Student: The target is a Streptomyces histidine kinase/HSP90-like ATPase domain-containing protein: MTFAPLALPPPPAALTLERRLTIRSLLPPRDAQAARIQALTCMATFGWPDPLGLAVATVDHLVRNASQFGRCADKEIGLRIARTEADDLLIDVTDHNPEFPSFEQAAAGFLGKGLWRIAQYGGVVSWHPHECGLGKTVRAVLRGDRS

The starting binder is a nanobody, numbered sequentially along its chain: QVQLVESGGGLVQAGGSLRLSCAASGNIFNIYVMGWYRQTPGSQRELVATILFNRDTGAGNTNYVDSVKGRFTISGDNAKNTVYLQMSSLKPEDTAVYYCNLLDANLDRFEVYSYWGQGTQVTVSS

Predicted starting complex, target first:
């Protein structure tokens, strides 16, 4: 492969709450705005206060990337937001492009700070292509407040 | 900054009804979520219902915990920054302190602020 070996995401954590949503893709700024509103609603439902705005920013960045690079024209972007038993927030964004050759550069901040910012606050970003070859999922796991 | 005042709690017999109100004051952004949570002694607060407000389009999406679906209705008056919880077919397990929450957001700046009321007691006798 011409990009870093695909790291398998950790097995899904046991979930306490989950929302699965779709966004009919139009334009990256509009799709990201729709995603931010959906994230706010999910955080209220999950009791996730988001004091740093990290969850809202993460949903914005992942959906904006899917809208821009995910071959989503006239298709739906998948968005899953979940709270785990370990008190983490799991964000999955699904698109229609099975490739992410620039992932390592994006995660390191060389293609903008979106994915890089997640790691600065202790989050983990990963991705995997779907077995059918028709798309991918990008996952962020954000830590909840812990003592 | 933002303050929330709940009212409408009290004592009611099983099968009865109550209407809770929560008025928000202060500077609130254009898109925010209001909701009701409840808490019994020794437990964490749990979600009851939420409603999305958009000042341009009015009250929007609602969500409920499964145990109250069909019995409780959340609604809002965007002009008064007020949320209501109509509680019907009340059961003894609905006994709790009910707290109003407002999750205010400047979504363009990724800013999220959470505010809580002082709570109102609801007691459902058998």
């Amino acid at each position: 492969m011409t990009f870093a070996p695909l790291a398998l995401p950790p097995p899904p954590a046991a979930l306490t709450l989950e929302r699965r949503l779709t966004i009919r893709s139009l334009l990256p700024p509009r799709d990201a705005q729709a995603a931010r509103i959906q994230a706010l609603t999910c955080m209220a439902t999950f009791g996730w206060p988001d004091p740093l705005g990290l969850a809202v920013a993460t949903v914005d960045h992942l959906v904006r990337n899917a809208s821009q690079f995910g071959r989503c024209a006239d298709k739906e972007i998948g968005l899953r937001i979940a709270r785990t038993e370990a008190d983490d927030l799991l964000i999955d964004v699904t698109d229609h492009n099975p490739e992410f050759p620039s992932f390592e550069q994006a995660a390191a901040g060389f293609l903008g700070k979106g994915l890089w910012r997640i790691a600065q606050y202790g989050g983990v970003v990963s991705w995997h292509p779907h077995e059918c070859g028709l798309g991918k999922t990008v996952r962020a796991v954000l830590r909840g407040d812990r003592s | 900054q933002v303050q929330l005042v709940e009212s409408g709690g009290g004592l009611v017999q099983a099968g009865g009804s109550l209407r809770l109100s929560c008025a928000a004051s202060g500077n609130i952004f254009n898109i925010y979520v209001m909701g009701w949570y409840r808490q019994t002694p020794g437990s964490q607060r749990e979600l009851v219902a939420t409603i999305l407000f958009n000042r341009d389009t009015g009250a929007g999406n609602t969500n409920y915990v499964d145990s109250v679906k069909g019995r409780f209705t959340i609604s809002g008056d965007n002009a008064k920054n007020t949320v209501y919880l109509q509680m019907s077919s009340l059961k003894p397990e609905d006994t709790a302190v009910y707290y109003c929450n407002l999750l205010d957001a400047n979504l363009d700046r990724f800013e999220v602020y959470s505010y809580w009321g002082q709570g109102t007691q609801v007691t459902v006798s058998s």

Where is the site?

Tutor: Mainly on the target's helical stretches from Q33 to F46 and L52 to H61, plus the loop between them and strand residue R19. All structures and binding effects here come from prediction, not laboratory measurement. Each trial makes replacements in the parent sequence, the best binder so far.

Student: In CDR1, I31 rests against target I37. What's your best estimate for I31L?

Tutor: Much weaker binding, by this estimate, with no reliable pose. Leucine is equally hydrophobic, so shape may matter, though the contacts don't explain so large a loss.

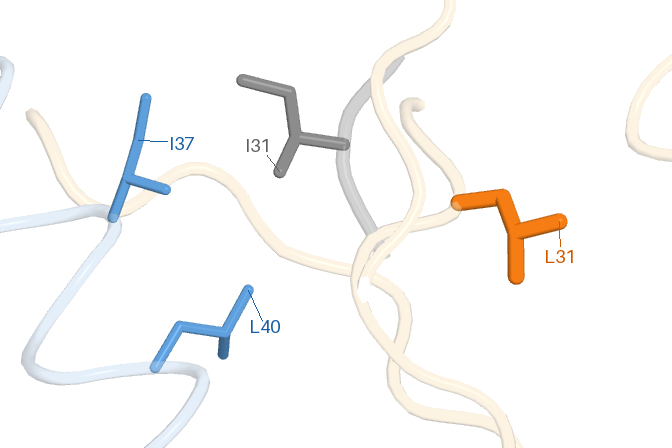
I31L overlaid on the parent's pose near target I37 and L40, with the old side chain gray, the new orange and target residues blue. These views use one predicted model apiece and draw its polar contacts as dashes; the text follows the consensus of the predictions, so the two can differ.

Student: In CDR3, A105 touches target L40, and F110 touches target R36, A57 and D60. Rate A105G with F110Y.

Tutor: Beneficial, most likely, and both enter the parent sequence. G105 has no lasting contact. Y110 adds target V56 and H61 and hydrogen-bonds to D60, while binder V112 shifts from target D50 to L52. Tyrosine's hydroxyl plausibly helps, but neither replacement is tested alone.

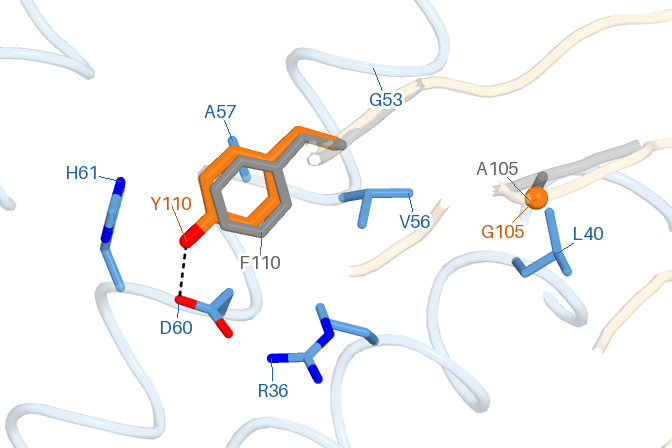
F110Y and A105G near target R36, L40, V56, A57, D60 and H61.

Student: In CDR3, D108 forms a salt bridge with target R36, and S114 grazes target L52. True or false: D108E with S114T would boost predicted affinity.

Tutor: False; it falls sharply, and no convincing pose emerges. Both replacements are conservative, and the contacts offer no explanation.

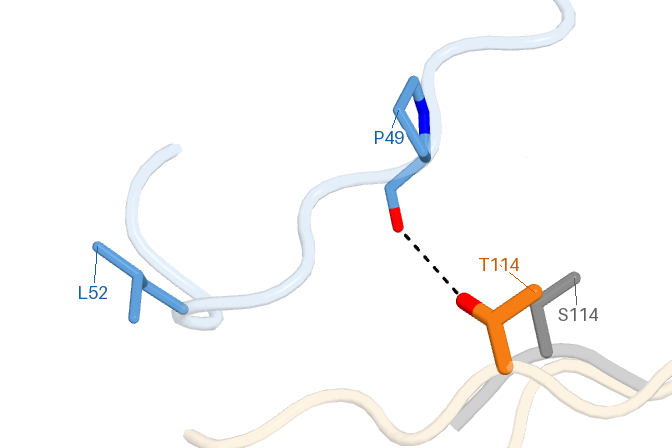
S114T near target P49 and L52.

Student: D104, in CDR3, has no consistent target contact. How would binding shift with D104N?

Tutor: It would probably strengthen, so the parent sequence takes N104. It makes no consistent contact either, but binder Y37 gains target G47 and binder L103 gains target L52, while binder V112 loses target L40. Removing the charge may help the loop settle.

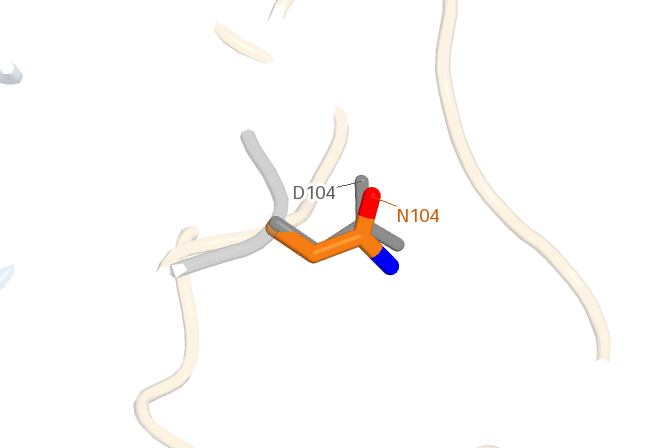
D104N, with no target residue near enough to draw.

Student: T50 in CDR2 sits against target A44. Y110 now contacts target R36, G53, V56, A57, D60 and H61. Your estimate for T50A with Y110H?

Tutor: Far weaker binding is predicted, without a dependable pose. Both side chains shrink, and histidine may not span tyrosine's patch, but either could be responsible.

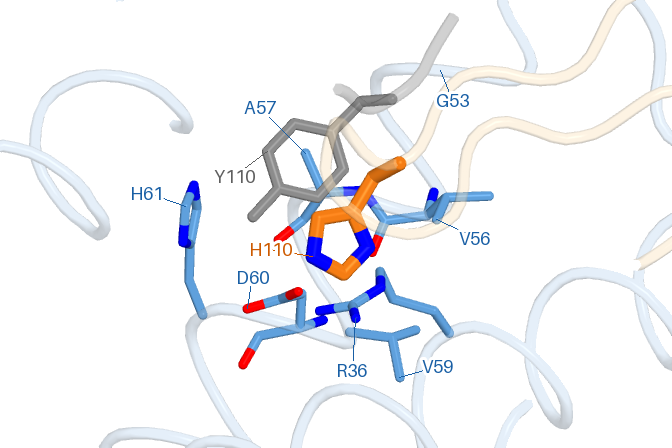
Y110H overlaid on the parent's pose near target V56, A57, D60 and H61.

Student: V33 in CDR1 lies against target L40 and A44, and Y113 in CDR3 brushes target L52. Rate V33S with Y113L.

Tutor: Harmful, most likely. S33 only skims its two partners, and L113 still just brushes target L52. Lost hydrophobic packing at binder position 33 is a plausible cause, though not isolated.

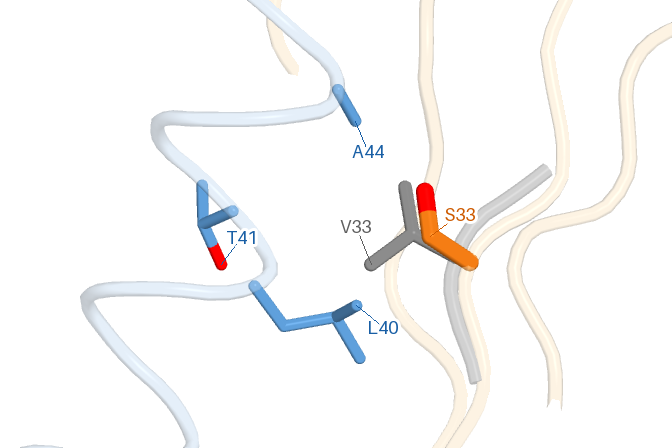
V33S near target L40, T41 and A44.

Student: Binder T50 touches target A44, and binder D108 pairs with target R36. True or false: T50V with D108W would raise predicted affinity.

Tutor: False; it plunges, leaving no trustworthy pose. Tryptophan cannot form the salt bridge and valine lacks threonine's hydroxyl, so either may contribute.

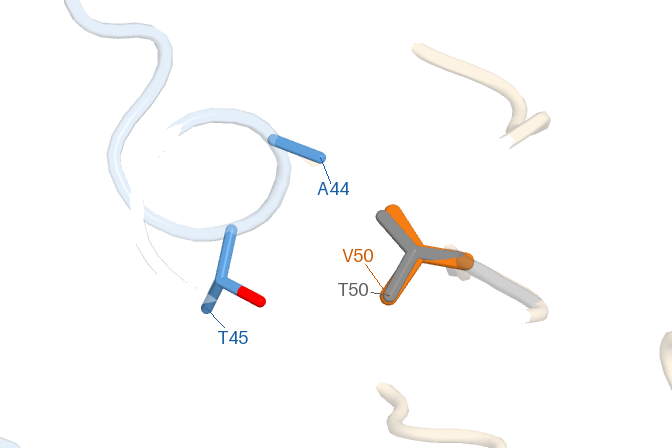
T50V overlaid on the parent's pose near target A44 and T45.

Student: Y110 lies along the target helix and hydrogen-bonds to its D60. How would binding shift with Y110K?

Tutor: It would likely weaken greatly, with no reliable pose. Lysine could in principle pair with D60, but a flexible charged chain seems a poor substitute for a broad ring.

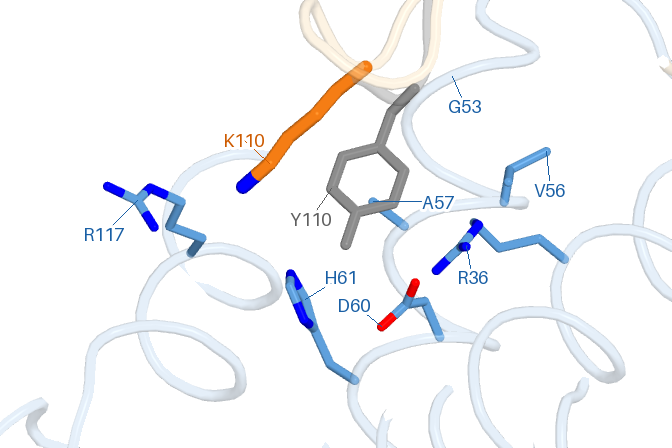
Y110K overlaid on the parent's pose near target V56, A57, D60 and H61.

Student: S114 lightly touches target D50 and L52. Your estimate for S114A?

Tutor: Binding is about preserved, by this estimate, and the parent sequence stays. Alanine makes the same faint contacts, suggesting serine's hydroxyl contributes little.

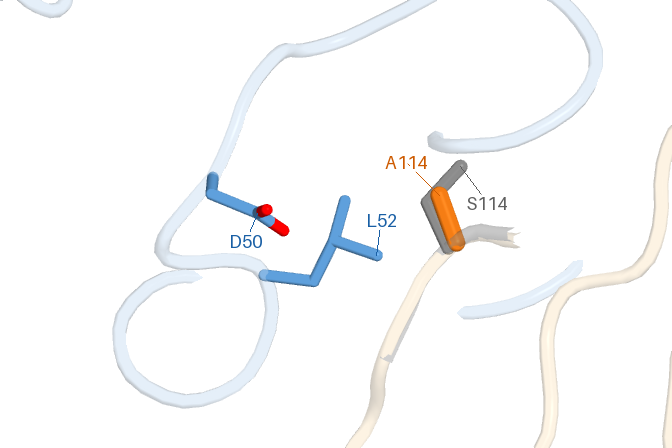
S114A near target D50 and L52.

Student: D108 still pairs with target R36, and S114 still grazes target D50 and L52. Rate D108E with S114T on the present parent sequence.

Tutor: Beneficial, most likely, and both are kept. E108 retains the salt bridge, and T114 hydrogen-bonds to target D50 through both backbone and side chain, which may explain the gain. Binder Y37 loses its packing against target G47, and Y110 loses target R36. This pair fares very badly without D104N, so its value appears to depend on the surrounding loop.

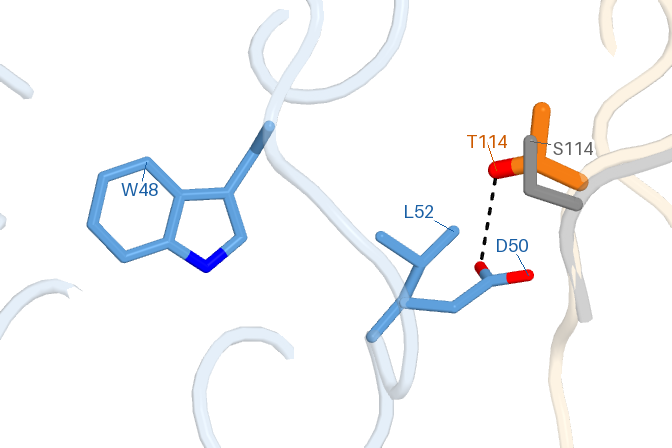
S114T near target W48, D50 and L52.

Student: Y110 now covers target G53, V56, A57, D60 and H61. True or false: Y110R would boost predicted affinity.

Tutor: False; it drops steeply, and no credible pose remains. As with lysine, a positive charge near target D60 apparently cannot replace the ring's packing.

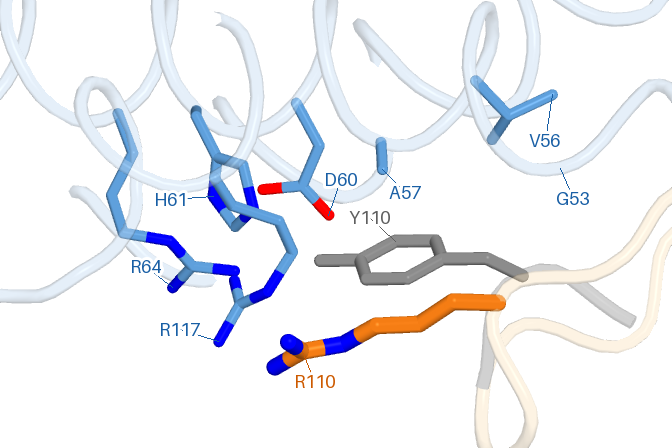
Y110R overlaid on the parent's pose near target V56, D60, H61 and R64.

Student: E108 pairs with target R36, and Y110 covers that same helical patch. How would binding shift with E108D and Y110V?

Tutor: It would likely weaken greatly, with the pose unresolved. Aspartate makes the salt bridge in earlier parent sequences, so suspicion leans toward valine, which is short and has no hydroxyl.

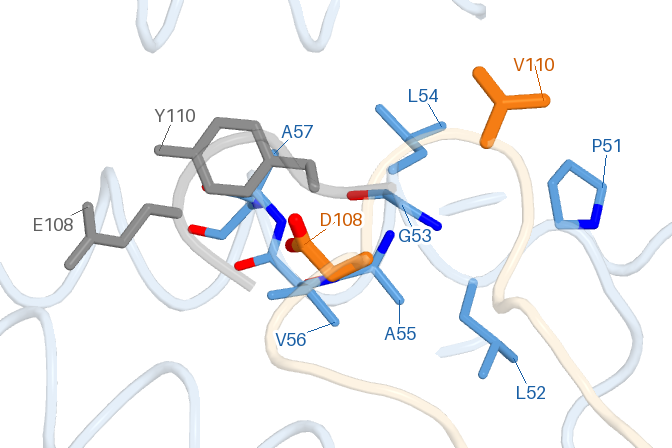
Y110V and E108D, overlaid on the parent's pose, with target G53, V56 and A57.

Student: I31 touches target I37, and Y110 bonds to target D60. Your estimate for I31L with Y110K?

Tutor: Much weaker binding, by this estimate, and no dependable pose. Each is damaging alone, and neither appears to rescue the other.

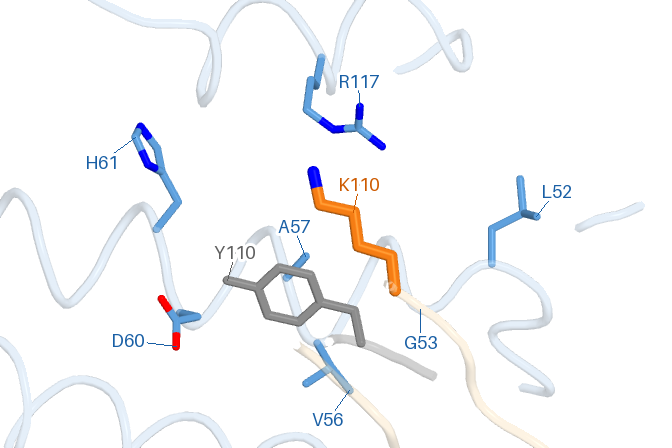
Y110K near target V56, A57, D60 and H61.

Student: Binder L52, in CDR2, also touches target I37, while Y110 spans target G53 to H61. Rate L52Y with Y110S.

Tutor: Very harmful, most likely, with no convincing pose. Serine offers a hydroxyl without the ring's reach, and Y52 may crowd target I37. Their effects can't be separated.

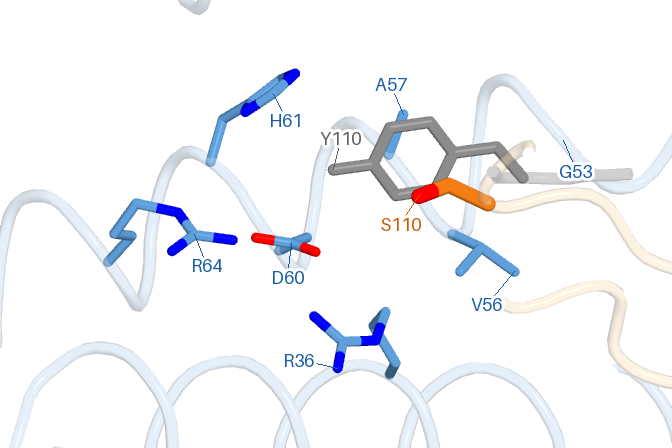
Y110S overlaid on the parent's pose near target V56, A57, D60 and H61.

Student: Y32 in CDR1 grazes target L40, and L103 in CDR3 nestles against target L40, M43, A44 and L52. True or false: Y32E with L103D would raise predicted affinity.

Tutor: False; it falls heavily, and the pose becomes uncertain. Burying aspartate among hydrophobic residues is probably costly, though E32 may contribute.

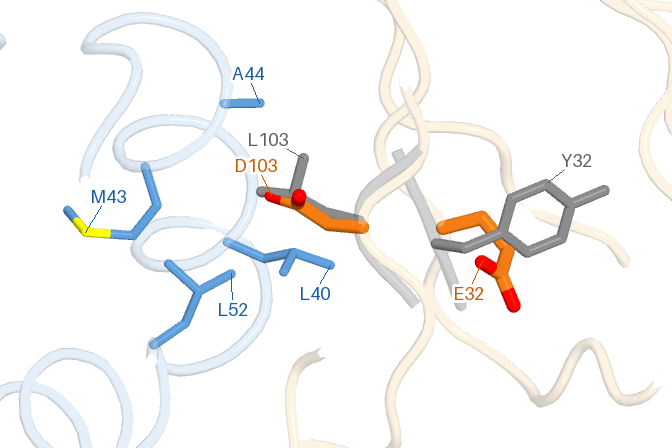
L103D and Y32E overlaid on the parent's pose near target L40, M43, A44 and L52.

Student: V33 touches target L40 and A44, and L107 in CDR3 touches target R36 and L40. How would binding shift with V33N and L107W?

Tutor: It would likely weaken severely, with no trustworthy pose. Asparagine brings polarity to a nonpolar patch, and tryptophan may be too bulky; either could be the cause.

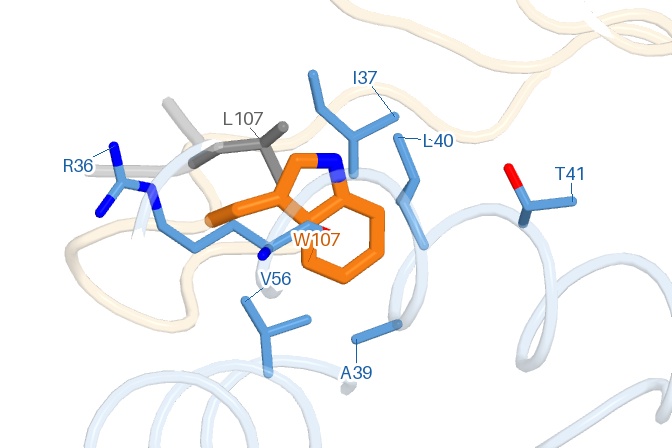
L107W overlaid on the parent's pose near target R36, I37, L40 and V56.

Student: I31 touches target I37, and T114 hydrogen-bonds to target D50. Your estimate for I31W with T114V?

Tutor: Weaker binding, by this estimate. W31 still meets target I37, but V114 loses the D50 bonds and only grazes target L52. Binder L107 gains target I37, V56 and a backbone hydrogen bond to R36, while Y110 loses target G53. The missing D50 bonds may explain the decline, though W31 could share responsibility.

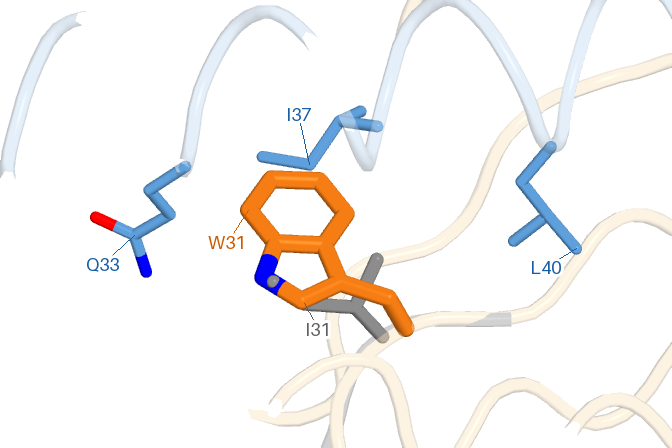
I31W near target Q33, I37 and L40.

Student: Which design comes out best?

Tutor: The one carrying D104N, A105G, D108E, F110Y and S114T. Its modelled interface is confident, and it is predicted to bind far better than the start: QVQLVESGGGLVQAGGSLRLSCAASGNIFNIYVMGWYRQTPGSQRELVATILFNRDTGAGNTNYVDSVKGRFTISGDNAKNTVYLQMSSLKPEDTAVYYCNLLNGNLERYEVYTYWGQGTQVTVSS

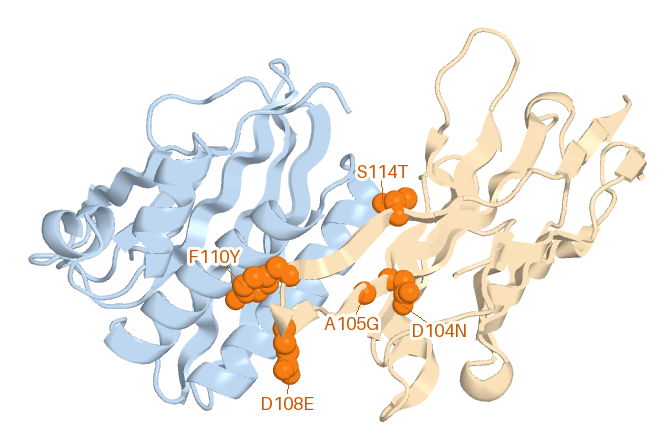
The final complex, with the target pale blue, the binder pale orange and side chains that differ from the start as orange spheres.

Student: So what does this target want from a binder?

Tutor: The predictions favor hydrophobic side chains at binder positions 33, 103 and 107 around target L40, with binder I31 and L52 against target I37. They favor tyrosine at 110, covering the helix and bonding to target D60, and an acid at 108 for target R36. Glutamate there and threonine at 114, bonding to target D50, are favored together once 104 is asparagine. Binder T50 rests on target A44, while framework Y37, L47 and N63 contact target A44 and G47, T45 and R19, respectively.

The predictions most clearly disfavor leucine at 31 and lysine or arginine at 110. On less direct evidence from paired replacements, they also discourage smaller residues at 110, polar ones at 33 or 103, and added bulk at binder positions 52 or 107.